Computed single-mutation scan of a two-helix minibinder against a DUF6438 domain-containing protein

The target is a DUF6438 domain-containing protein from a Flavobacteriales bacterium, and the binder is a 65-residue minibinder.

Target sequence: MNKLFLILFSILLSCGLTKKANTSEIEFIISLQRTACFGTCPIYKIEIFSDGSGIYTGTRFVENIGITKFSLSETQLNLILTKAEAIGFTSMKEEYSEPISDLPTTFIQIKDKRIRDYTGAPKTLKNLENLIDQLYQKAIKQ
Starting binder sequence: SPKEEEIRENIETIIIITLNIIHNTRILTEMIKKGKSKEDIEEAILVILIDLIMLKIVIKDLLNQ

This is the structural model for those sequences.
Amino acid sequence: MNKLFLILFSILLSCGLTKKANTSEIEFIISLQRTACFGTCPIYKIEIFSDGSGIYTGTRFVENIGITKFSLSETQLNLILTKAEAIGFTSMKEEYSEPISDLPTTFIQIKDKRIRDYTGAPKTLKNLENLIDQLYQKAIKQ
Amino acid sequence: SPKEEEIRENIETIIIITLNIIHNTRILTEMIKKGKSKEDIEEAILVILIDLIMLKIVIKDLLNQ
Repeated sequence: MNKLFLILFSILLSCGLTKKANTSEIEFIISLQRTACFGTCPIYKIEIFSDGSGIYTGTRFVENIGITKFSLSETQLNLILTKAEAIGFTSMKEEYSEPISDLPTTFIQIKDKRIRDYTGAPKTLKNLENLIDQLYQKAIKQ
Repeated sequence: SPKEEEIRENIETIIIITLNIIHNTRILTEMIKKGKSKEDIEEAILVILIDLIMLKIVIKDLLNQ
């Protein structure tokens, strides 16, 4: 391989790697999923990305079936993240479960921590889940 | 305008947090009347205190617009 090819290849790798690393990675960071119960529990999922963009997926027993896009402001996104930190989300159990049937399970994930919330979770976790609900519901109505 | 939209969203967020504080204060009052444990009452107070911090953050953001 001649020296000109090696020089051109090195320049392209350096420029591409540097620019790509700094520019536009939008990452998944928050999800809330409500699952079935033996009754008419709403079944849906909320996914929120690092730029505040969000996806609502309604499956059953909800007003909106299917996929709806929404957006949270930077302030609203930071409220979720700051509240999660304040309640010690990362130090909570990965599962809250008692041997009870007929209740829906909620999955909540923030960054790399996922919690299966069935029963017995702290009130602070429920409060975080409710904030996410309130913010997406406001956002999809606009 | 985008700035007016952001201000409206912050005001609406303040309203949401304020209504949550009111609701959770009513829950705390009922827990005290029912004689719930100190640990349960402390956790309910923590929920309210965290929401007060959230309210302060949104008010700061609103004032900086």

Every structure, contact and outcome described here comes from a structure prediction model, and none has been measured in the laboratory.

Round 1 tests I27E, near the end of the binder's helix 1. The mutant is superior by the score and becomes the incumbent. Neither the old Ile27 nor the new Glu27 makes a steady contact with the target in its model, so contacts do not explain the gain. One plausible inference is that a charged side chain suits an exposed position better than a greasy one, and that its negative charge sits well near a target surface that carries several lysines.

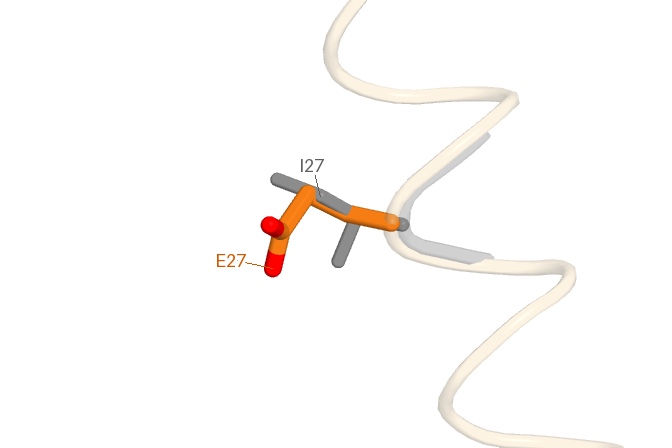
Close-up of I27E, with the old side chain in gray and the new one in orange; no target residue (blue) is close enough to be drawn. Only one of the repeated predictions is pictured each time, with dashes for its possible hydrogen bonds; the discussion ignores those that don't recur across predictions.

Round 2 tests A44W, near the start of the binder's helix 2. It is inferior by the score, and the incumbent stays. Ala44 only grazes the target's Lys123, whereas Trp44 lies firmly against it. That gain comes at a price nearby: the binder's Met31 and Val47 both lose their packing on Lys123, and Leu46 loses its packing on Thr124. The likely reason is size, since a large indole appears to displace neighbors that were already using this part of the target.

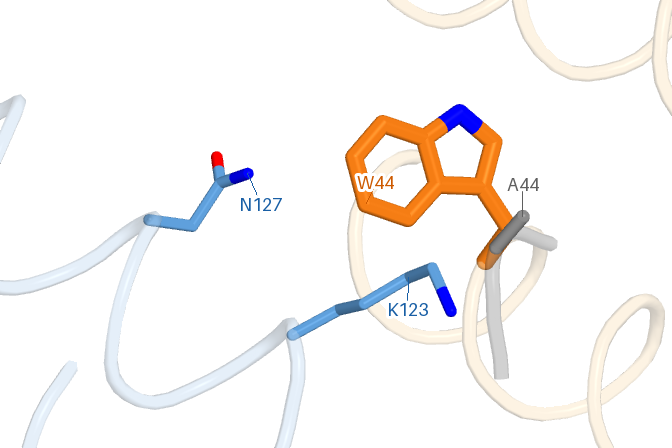
Close-up of A44W, with the target's Lys123 and Asn127.

Round 3 tests V47D, in helix 2. The mutation is expected to help, and the design carrying it is the new incumbent, now with I27E + V47D. Val47 packs on the target's Lys123, Thr124 and Asn127. Asp47 keeps the packing on Thr124 and Asn127, adds a hydrogen bond to Asn127 and forms a salt bridge with Lys83. There are losses around it: Met31 and Glu43 no longer pack on Lys123, and Glu43 gives up its hydrogen bond to that residue's backbone, though it now packs on Thr124. The inference is that an acid fits this polar, lysine-bearing spot better than a small hydrophobic side chain.

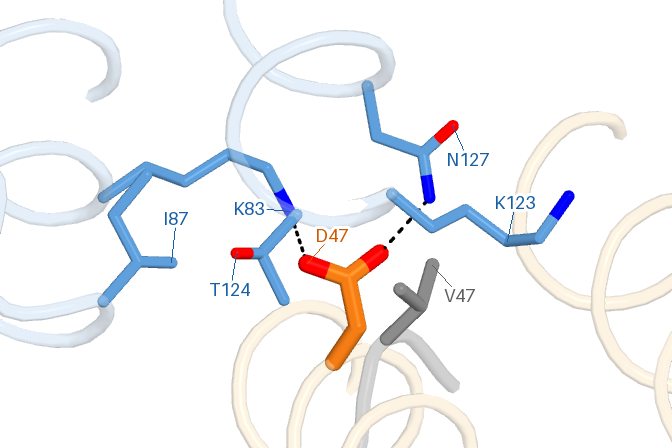
Close-up of V47D, with the target's Lys83, Ile87, Lys123, Thr124 and Asn127.

Round 4 tests M54W, further along helix 2. It is inferior by a wide margin, and the incumbent is unchanged. Met54 packs on the target's Leu79 and Lys83. Trp54 reaches a broader set, Thr75, Asn78, Leu79 and Thr82, but leaves Lys83. Elsewhere the binder's Glu43 loses its packing on Pro122 and Thr124, and Asp47 loses its packing on Asn127. A few new contacts appear too, including Ile17 on Leu79, without rescuing the prediction. Trp54 is probably too bulky for the space, so that accommodating it disturbs the rest of helix 2.

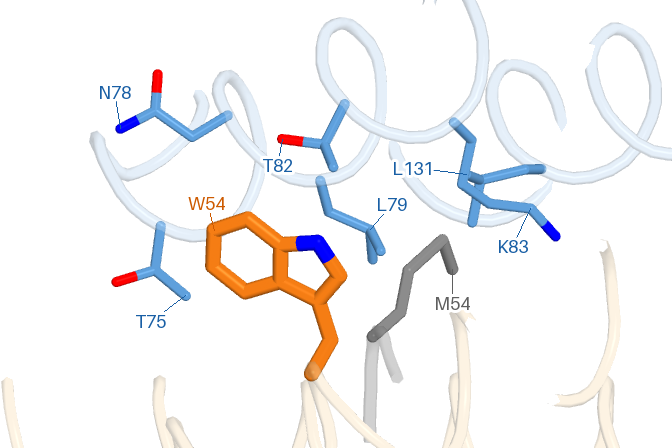
Close-up of M54W, with the target's Thr75, Asn78, Leu79, Thr82, Lys83 and Leu131.

Round 5 tests I50E, also in helix 2. The mutation is expected to hurt badly, and the incumbent stays. In the incumbent, Ile50 packs on the target's Lys83, Ala86 and Ile87. With Glu50 the model no longer places the binder with any confidence, so its new contacts cannot be read. A reasonable inference is that a charged side chain is poorly suited to a site lined by Ala86 and Ile87, and that the nearby Lys83 does not make up for the lost hydrophobic packing.

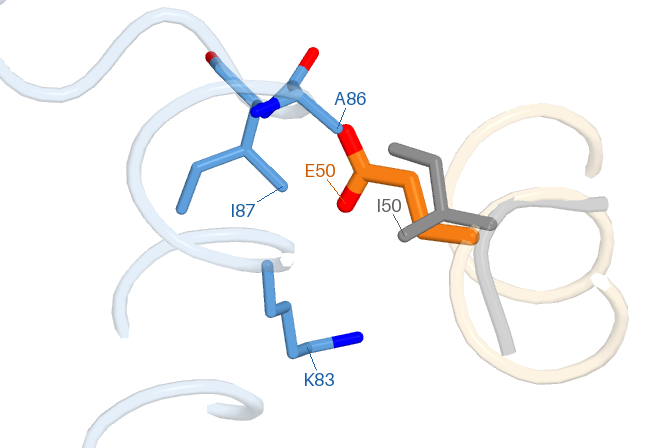
Close-up of I50E, with the variant laid onto the earlier design's pose and the target's Lys83, Ala86 and Ile87 shown.

Round 6 tests E12D, in helix 1. The score barely distinguishes it from the incumbent, which is retained. Glu12 packs on the target's Lys138 and forms a salt bridge with it, and the shorter Asp12 does both as well. The binder's Met31 also picks up packing on Lys123. Keeping the negative charge seems to be enough here, with the length of the acid mattering little.

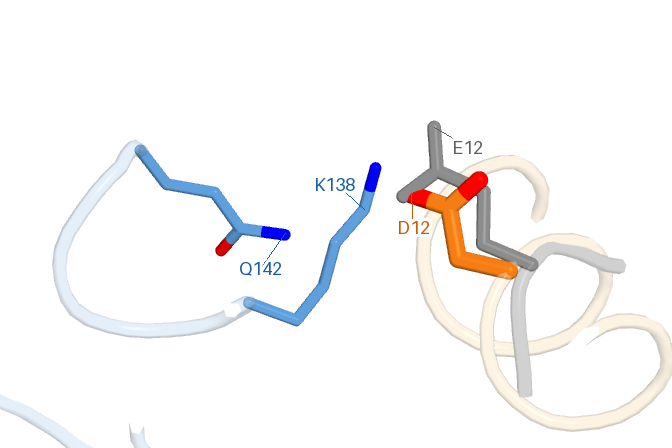
Close-up of E12D, with the target's Lys138 and Gln142.

Round 7 tests E12W, at the same helix 1 position. This one is inferior by the score, so the incumbent carries on. Trp12 still packs on the target's Lys138, but it has no charge with which to keep the salt bridge. The binder's Glu9 forms a salt bridge with Lys138 instead, which evidently does not compensate in the prediction. Set beside the near-neutral E12D, the result suggests that the acid at position 12 is worth more than added aromatic surface.

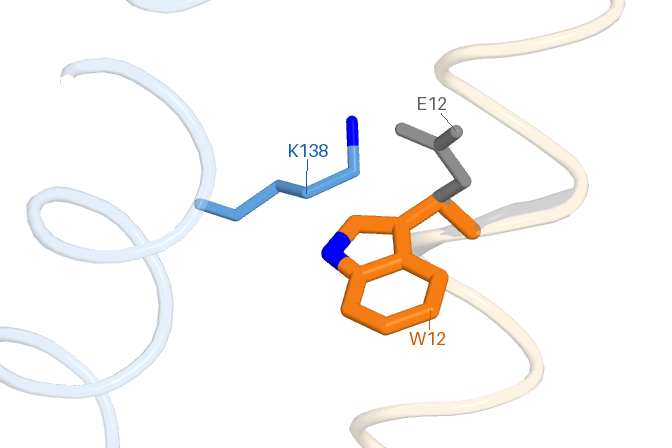
Close-up of E12W, with the old binder laid onto the new pose and the target's Lys138 shown.

Round 8 tests E43Q, near the start of helix 2. It is expected to hurt, and the incumbent holds. Glu43 packs on the target's Pro122 and Thr124; Gln43 loses Pro122 and keeps only a marginal touch on Thr124. A new hydrogen bond between the binder's Glu9 and Gln142 does not offset this. Glutamine is nearly the same size as glutamate, so the difference may lie in the missing negative charge, with Lys123 close by on the target.

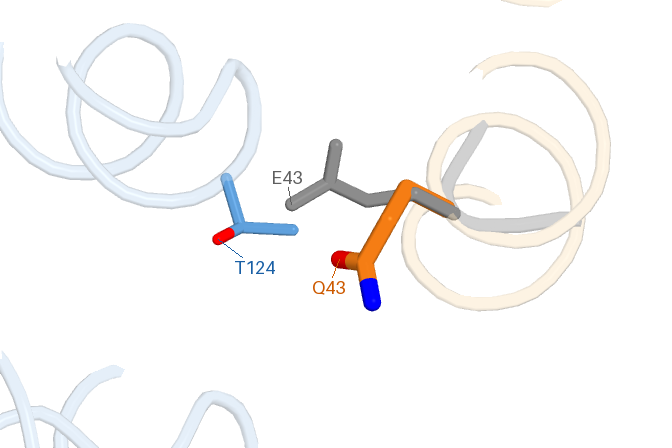
Close-up of E43Q, with the old binder laid onto the new pose and the target's Thr124 shown.

Round 9 tests N20E, in the middle of helix 1. The mutant is far inferior by the score, leaving the incumbent in place. Asn20 forms a hydrogen bond to the target's Gln134. Once Glu20 replaces it, the predicted placement of the binder becomes unreliable and no contact can be assigned. The partner here is a neutral amide rather than a lysine, so a longer, charged side chain probably gains no ionic partner in return for the lost hydrogen bond.

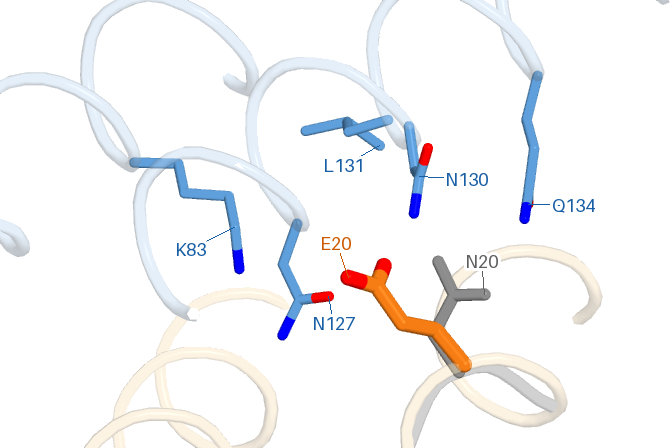
Close-up of N20E, with the target's Lys83, Asn127, Asn130, Leu131 and Gln134.

Round 10 tests D51H, in helix 2. It is predicted to do serious harm, and the incumbent remains. Asp51 forms a salt bridge with the target's Lys83. With His51 the model gives no dependable placement for the binder, so nothing can be said about replacement contacts. The simplest inference is electrostatic: histidine is neutral or positively charged, and neither form can pair with a lysine as an aspartate does.

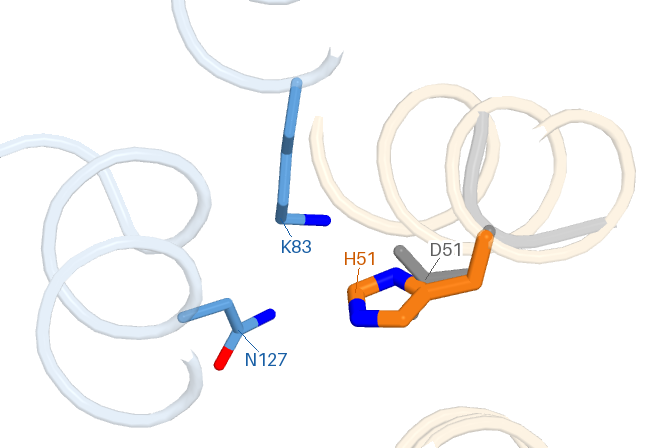
Close-up of D51H, with the variant laid onto the earlier design's pose and the target's Lys83 and Asn127 shown.

Round 11 tests M54S, returning to the position of M54W. By the score it is inferior, though not by the wide margin seen with tryptophan, and the incumbent is kept. Met54 packs on the target's Leu79 and Lys83, while Ser54 only brushes Leu79. The binder's Val58 also loses its packing on Leu79, although Ile17 gains some there. Serine is likely too small and too polar to cover this hydrophobic patch.

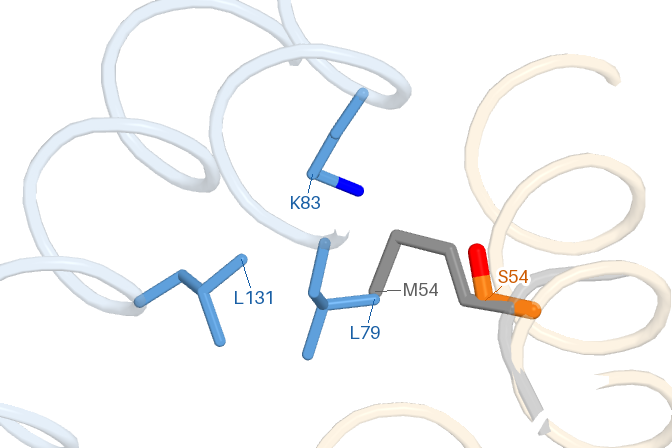
Close-up of M54S, with the target's Leu79, Lys83 and Leu131.

Round 12 tests D47L, at the position changed by V47D. The mutation is expected to hurt, and Asp47 stays in the incumbent. Leu47 still packs on the target's Thr124 and Asn127, but the salt bridge with Lys83 and the hydrogen bond to Asn127 disappear. The binder's Glu43 leaves Pro122 and Ile50 leaves Ile87, while Met54 gains packing on Leu131 and Ile57 on Leu79. Both hydrophobic residues seen at position 47, valine and leucine, score below aspartate, which supports the inference that charge and polarity count for more here than greasy surface.

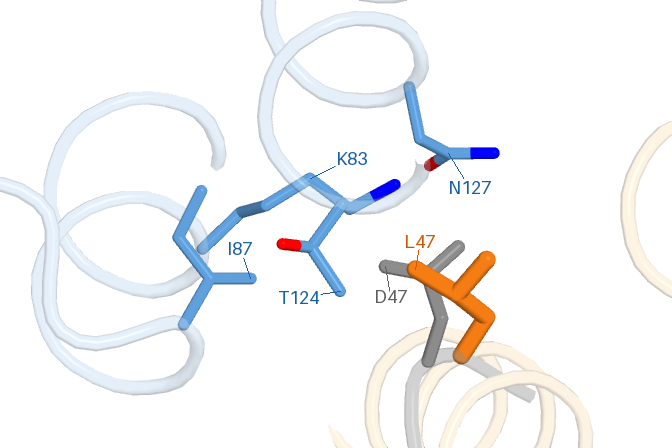
Close-up of D47L, with the target's Lys83, Ile87, Thr124 and Asn127.

Round 13 tests M54L, again in helix 2. It is superior by the score and becomes the incumbent, which now carries I27E + V47D + M54L. Leu54 keeps the packing that Met54 has on the target's Leu79 and Lys83 and adds Thr82. The binder's Ile57 also comes to pack on Leu79. Taken with the other two substitutions here, the result suggests a site that favors a mid-sized hydrophobic side chain: serine covers too little and tryptophan is too large.

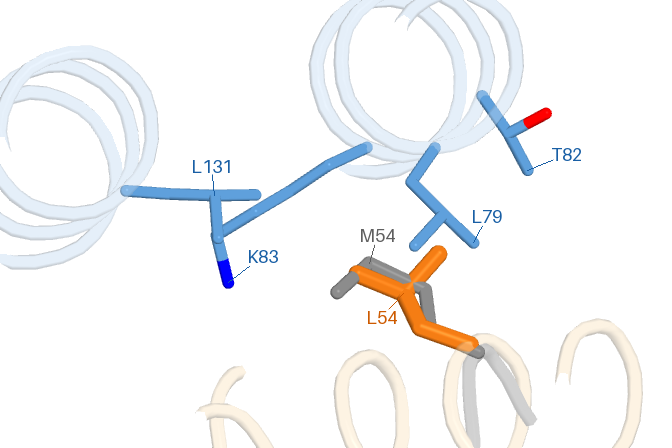
Close-up of M54L, with the target's Leu79, Thr82, Lys83 and Leu131.

Round 14 tests E9Q, near the start of helix 1. It scores level with the incumbent, which is not replaced. Glu9 packs on the target's Gln76 and hydrogen-bonds to it, whereas Gln9 makes only loose contact with Ser71, Ser73, Gln76 and Gln142. The binder's Glu12 also loses its packing and salt bridge with Lys138, and Val58 its packing on Leu79. Losses of this extent would suggest a poorer result, so the contacts do not explain the tie.

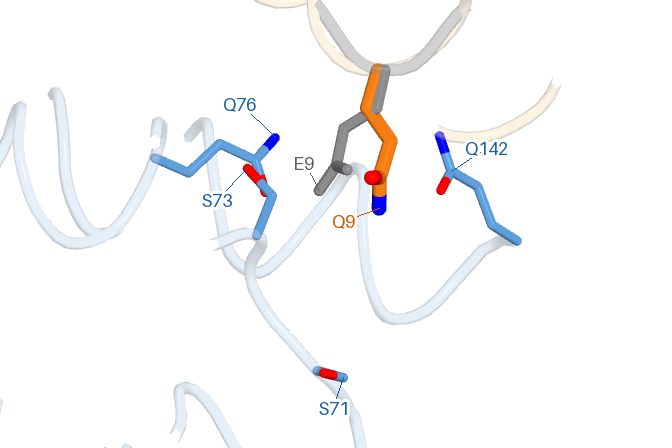
Close-up of E9Q, with the old binder laid onto the new pose and the target's Ser71, Ser73, Gln76 and Gln142 shown.

Round 15 tests N24T, in the second half of helix 1. No meaningful difference from the incumbent emerges, and Asn24 is retained. Both Asn24 and Thr24 make only slight contact with the target's Asn127. A position that contributes so little to the modelled interface can plausibly accept a similar-sized polar residue at no cost.

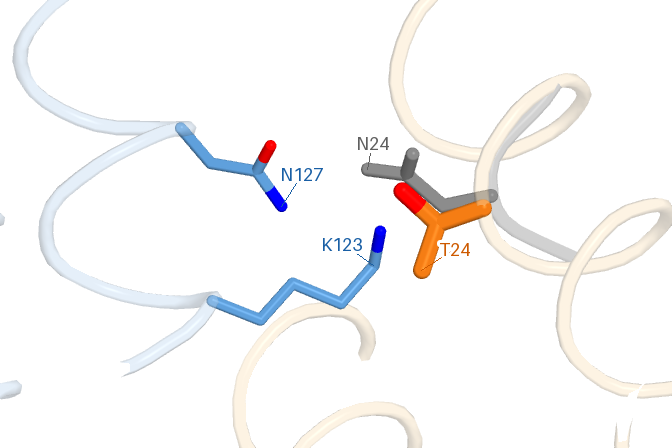
Close-up of N24T, with the target's Lys123 and Asn127.

Round 16 tests N10D, near the start of helix 1. It is about equal to the incumbent by the score, and the incumbent stays. Asn10 has a faint contact with the target's Thr75, and Asp10 has no steady contact at all. The salt bridge that the incumbent's Glu27 forms with Lys123 is also missing from this model. Position 10 seems to lie at the margin of the interface, but the contacts do not show why losing that salt bridge leaves the score unmoved.

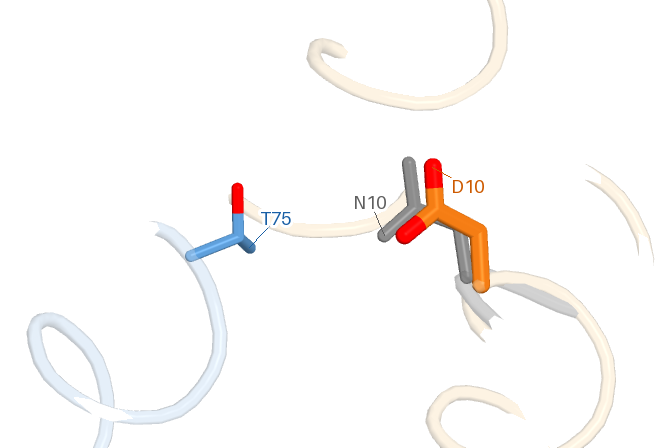
Close-up of N10D, with the target's Thr75.

Round 17 tests N24S, at the position of N24T. The score is again essentially unchanged, and so is the incumbent. Ser24, like Asn24, only skims the target's Asn127. Asparagine, threonine and serine are thus interchangeable here as far as the prediction can tell, in keeping with a marginal position.

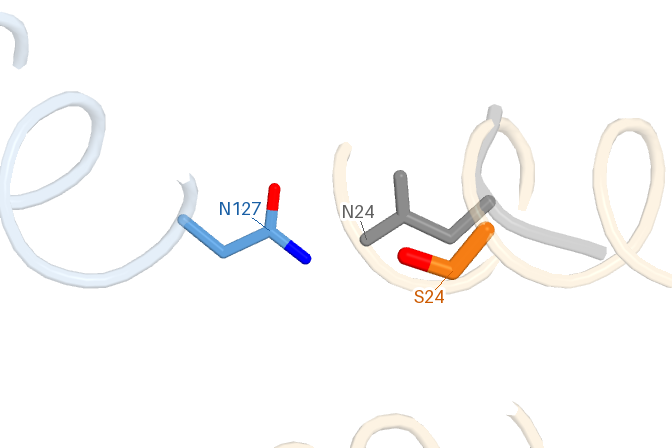
Close-up of N24S, with the target's Asn127.

Round 18 tests N20S, at the position of N20E. The mutation is expected to hurt, and the incumbent is kept. Ser20 makes no steady contact with the target, so the hydrogen bond from Asn20 to Gln134 is gone. The binder's Glu9 also loses its hydrogen bond and packing on Gln76, and Glu27 its salt bridge with Lys123. Serine is polar but short, and probably cannot bridge to Gln134 as asparagine does.

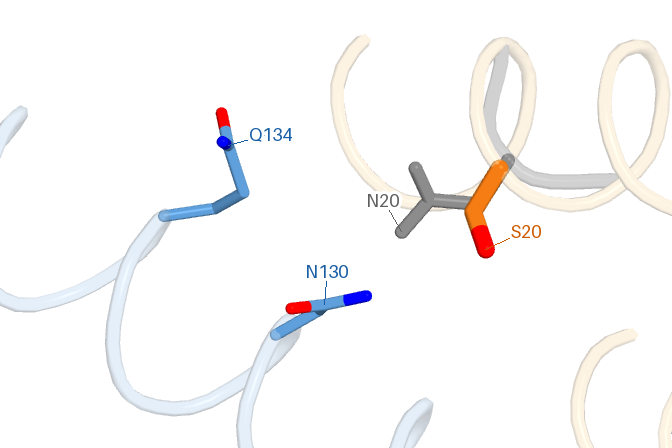
Close-up of N20S, with the target's Asn130 and Gln134.

Round 19 tests N20Q, which keeps the amide at position 20 but lengthens the side chain. It is inferior by the score, and the incumbent stands. Gln20 packs on the target's Leu131 instead of hydrogen-bonding to Gln134. The binder's Met31 gains packing on Lys123, while Glu9 loses its hydrogen bond to Gln76. The same chemical group on a longer side chain does not reproduce the contact, so side-chain length appears to matter as well as polarity.

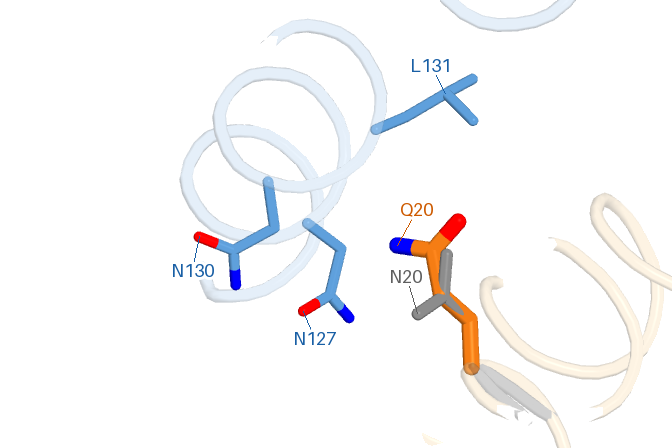
Close-up of N20Q, with the old binder laid onto the new pose and the target's Asn127, Asn130 and Leu131 shown.

The best design overall is the one from round 13, carrying I27E + V47D + M54L. It is far superior to the starting design by the score, and its interface is predicted with confidence.

Final binder sequence: SPKEEEIRENIETIIIITLNIIHNTRELTEMIKKGKSKEDIEEAILDILIDLILLKIVIKDLLNQ

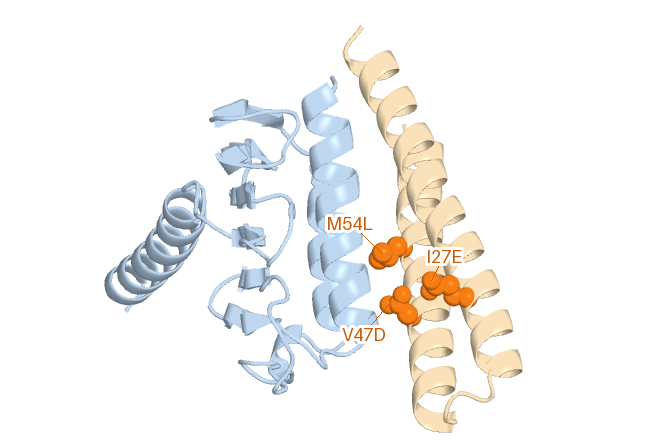
The whole final complex, with the target in pale blue, the binder in pale orange, and the side chains that differ from the start as orange spheres.

The predictions favor a binder that sets acids against the target's lysines and keeps a compact hydrophobic strip between them. In helix 2, Asp47 and Asp51 both form salt bridges with Lys83. Aspartate outscores valine and leucine at position 47, and histidine at 51 is strongly disfavored. In helix 1, position 12 wants an acid for Lys138, and either length serves. Glutamate is preferred to glutamine at position 43, where it packs on Pro122 and Thr124. Glu27 scores better than isoleucine and pairs with Lys123 in the final model, although that salt bridge is absent when the mutation first appears, so its share in the gain is uncertain.

The hydrophobic strip lies along helix 2. Ile50 packs on Lys83, Ala86 and Ile87, and a glutamate there is strongly disfavored. Position 54, facing Leu79, Thr82 and Lys83, favors leucine over methionine, with serine and tryptophan both worse. Ile57 and Val58 add packing on Leu79, but neither was varied, so their importance is inferred from contacts alone.

Position 20 calls for asparagine, which hydrogen-bonds to Gln134; serine, glutamine and especially glutamate all score lower. Positions 10 and 24 tolerate the small polar changes tried, and position 9 accepts glutamine despite the contacts lost. The main things to avoid are a charge in the hydrophobic strip, the loss of an acid that faces a lysine, and a tryptophan at position 12, 44 or 54, where the contacts it gains do not repay what is lost.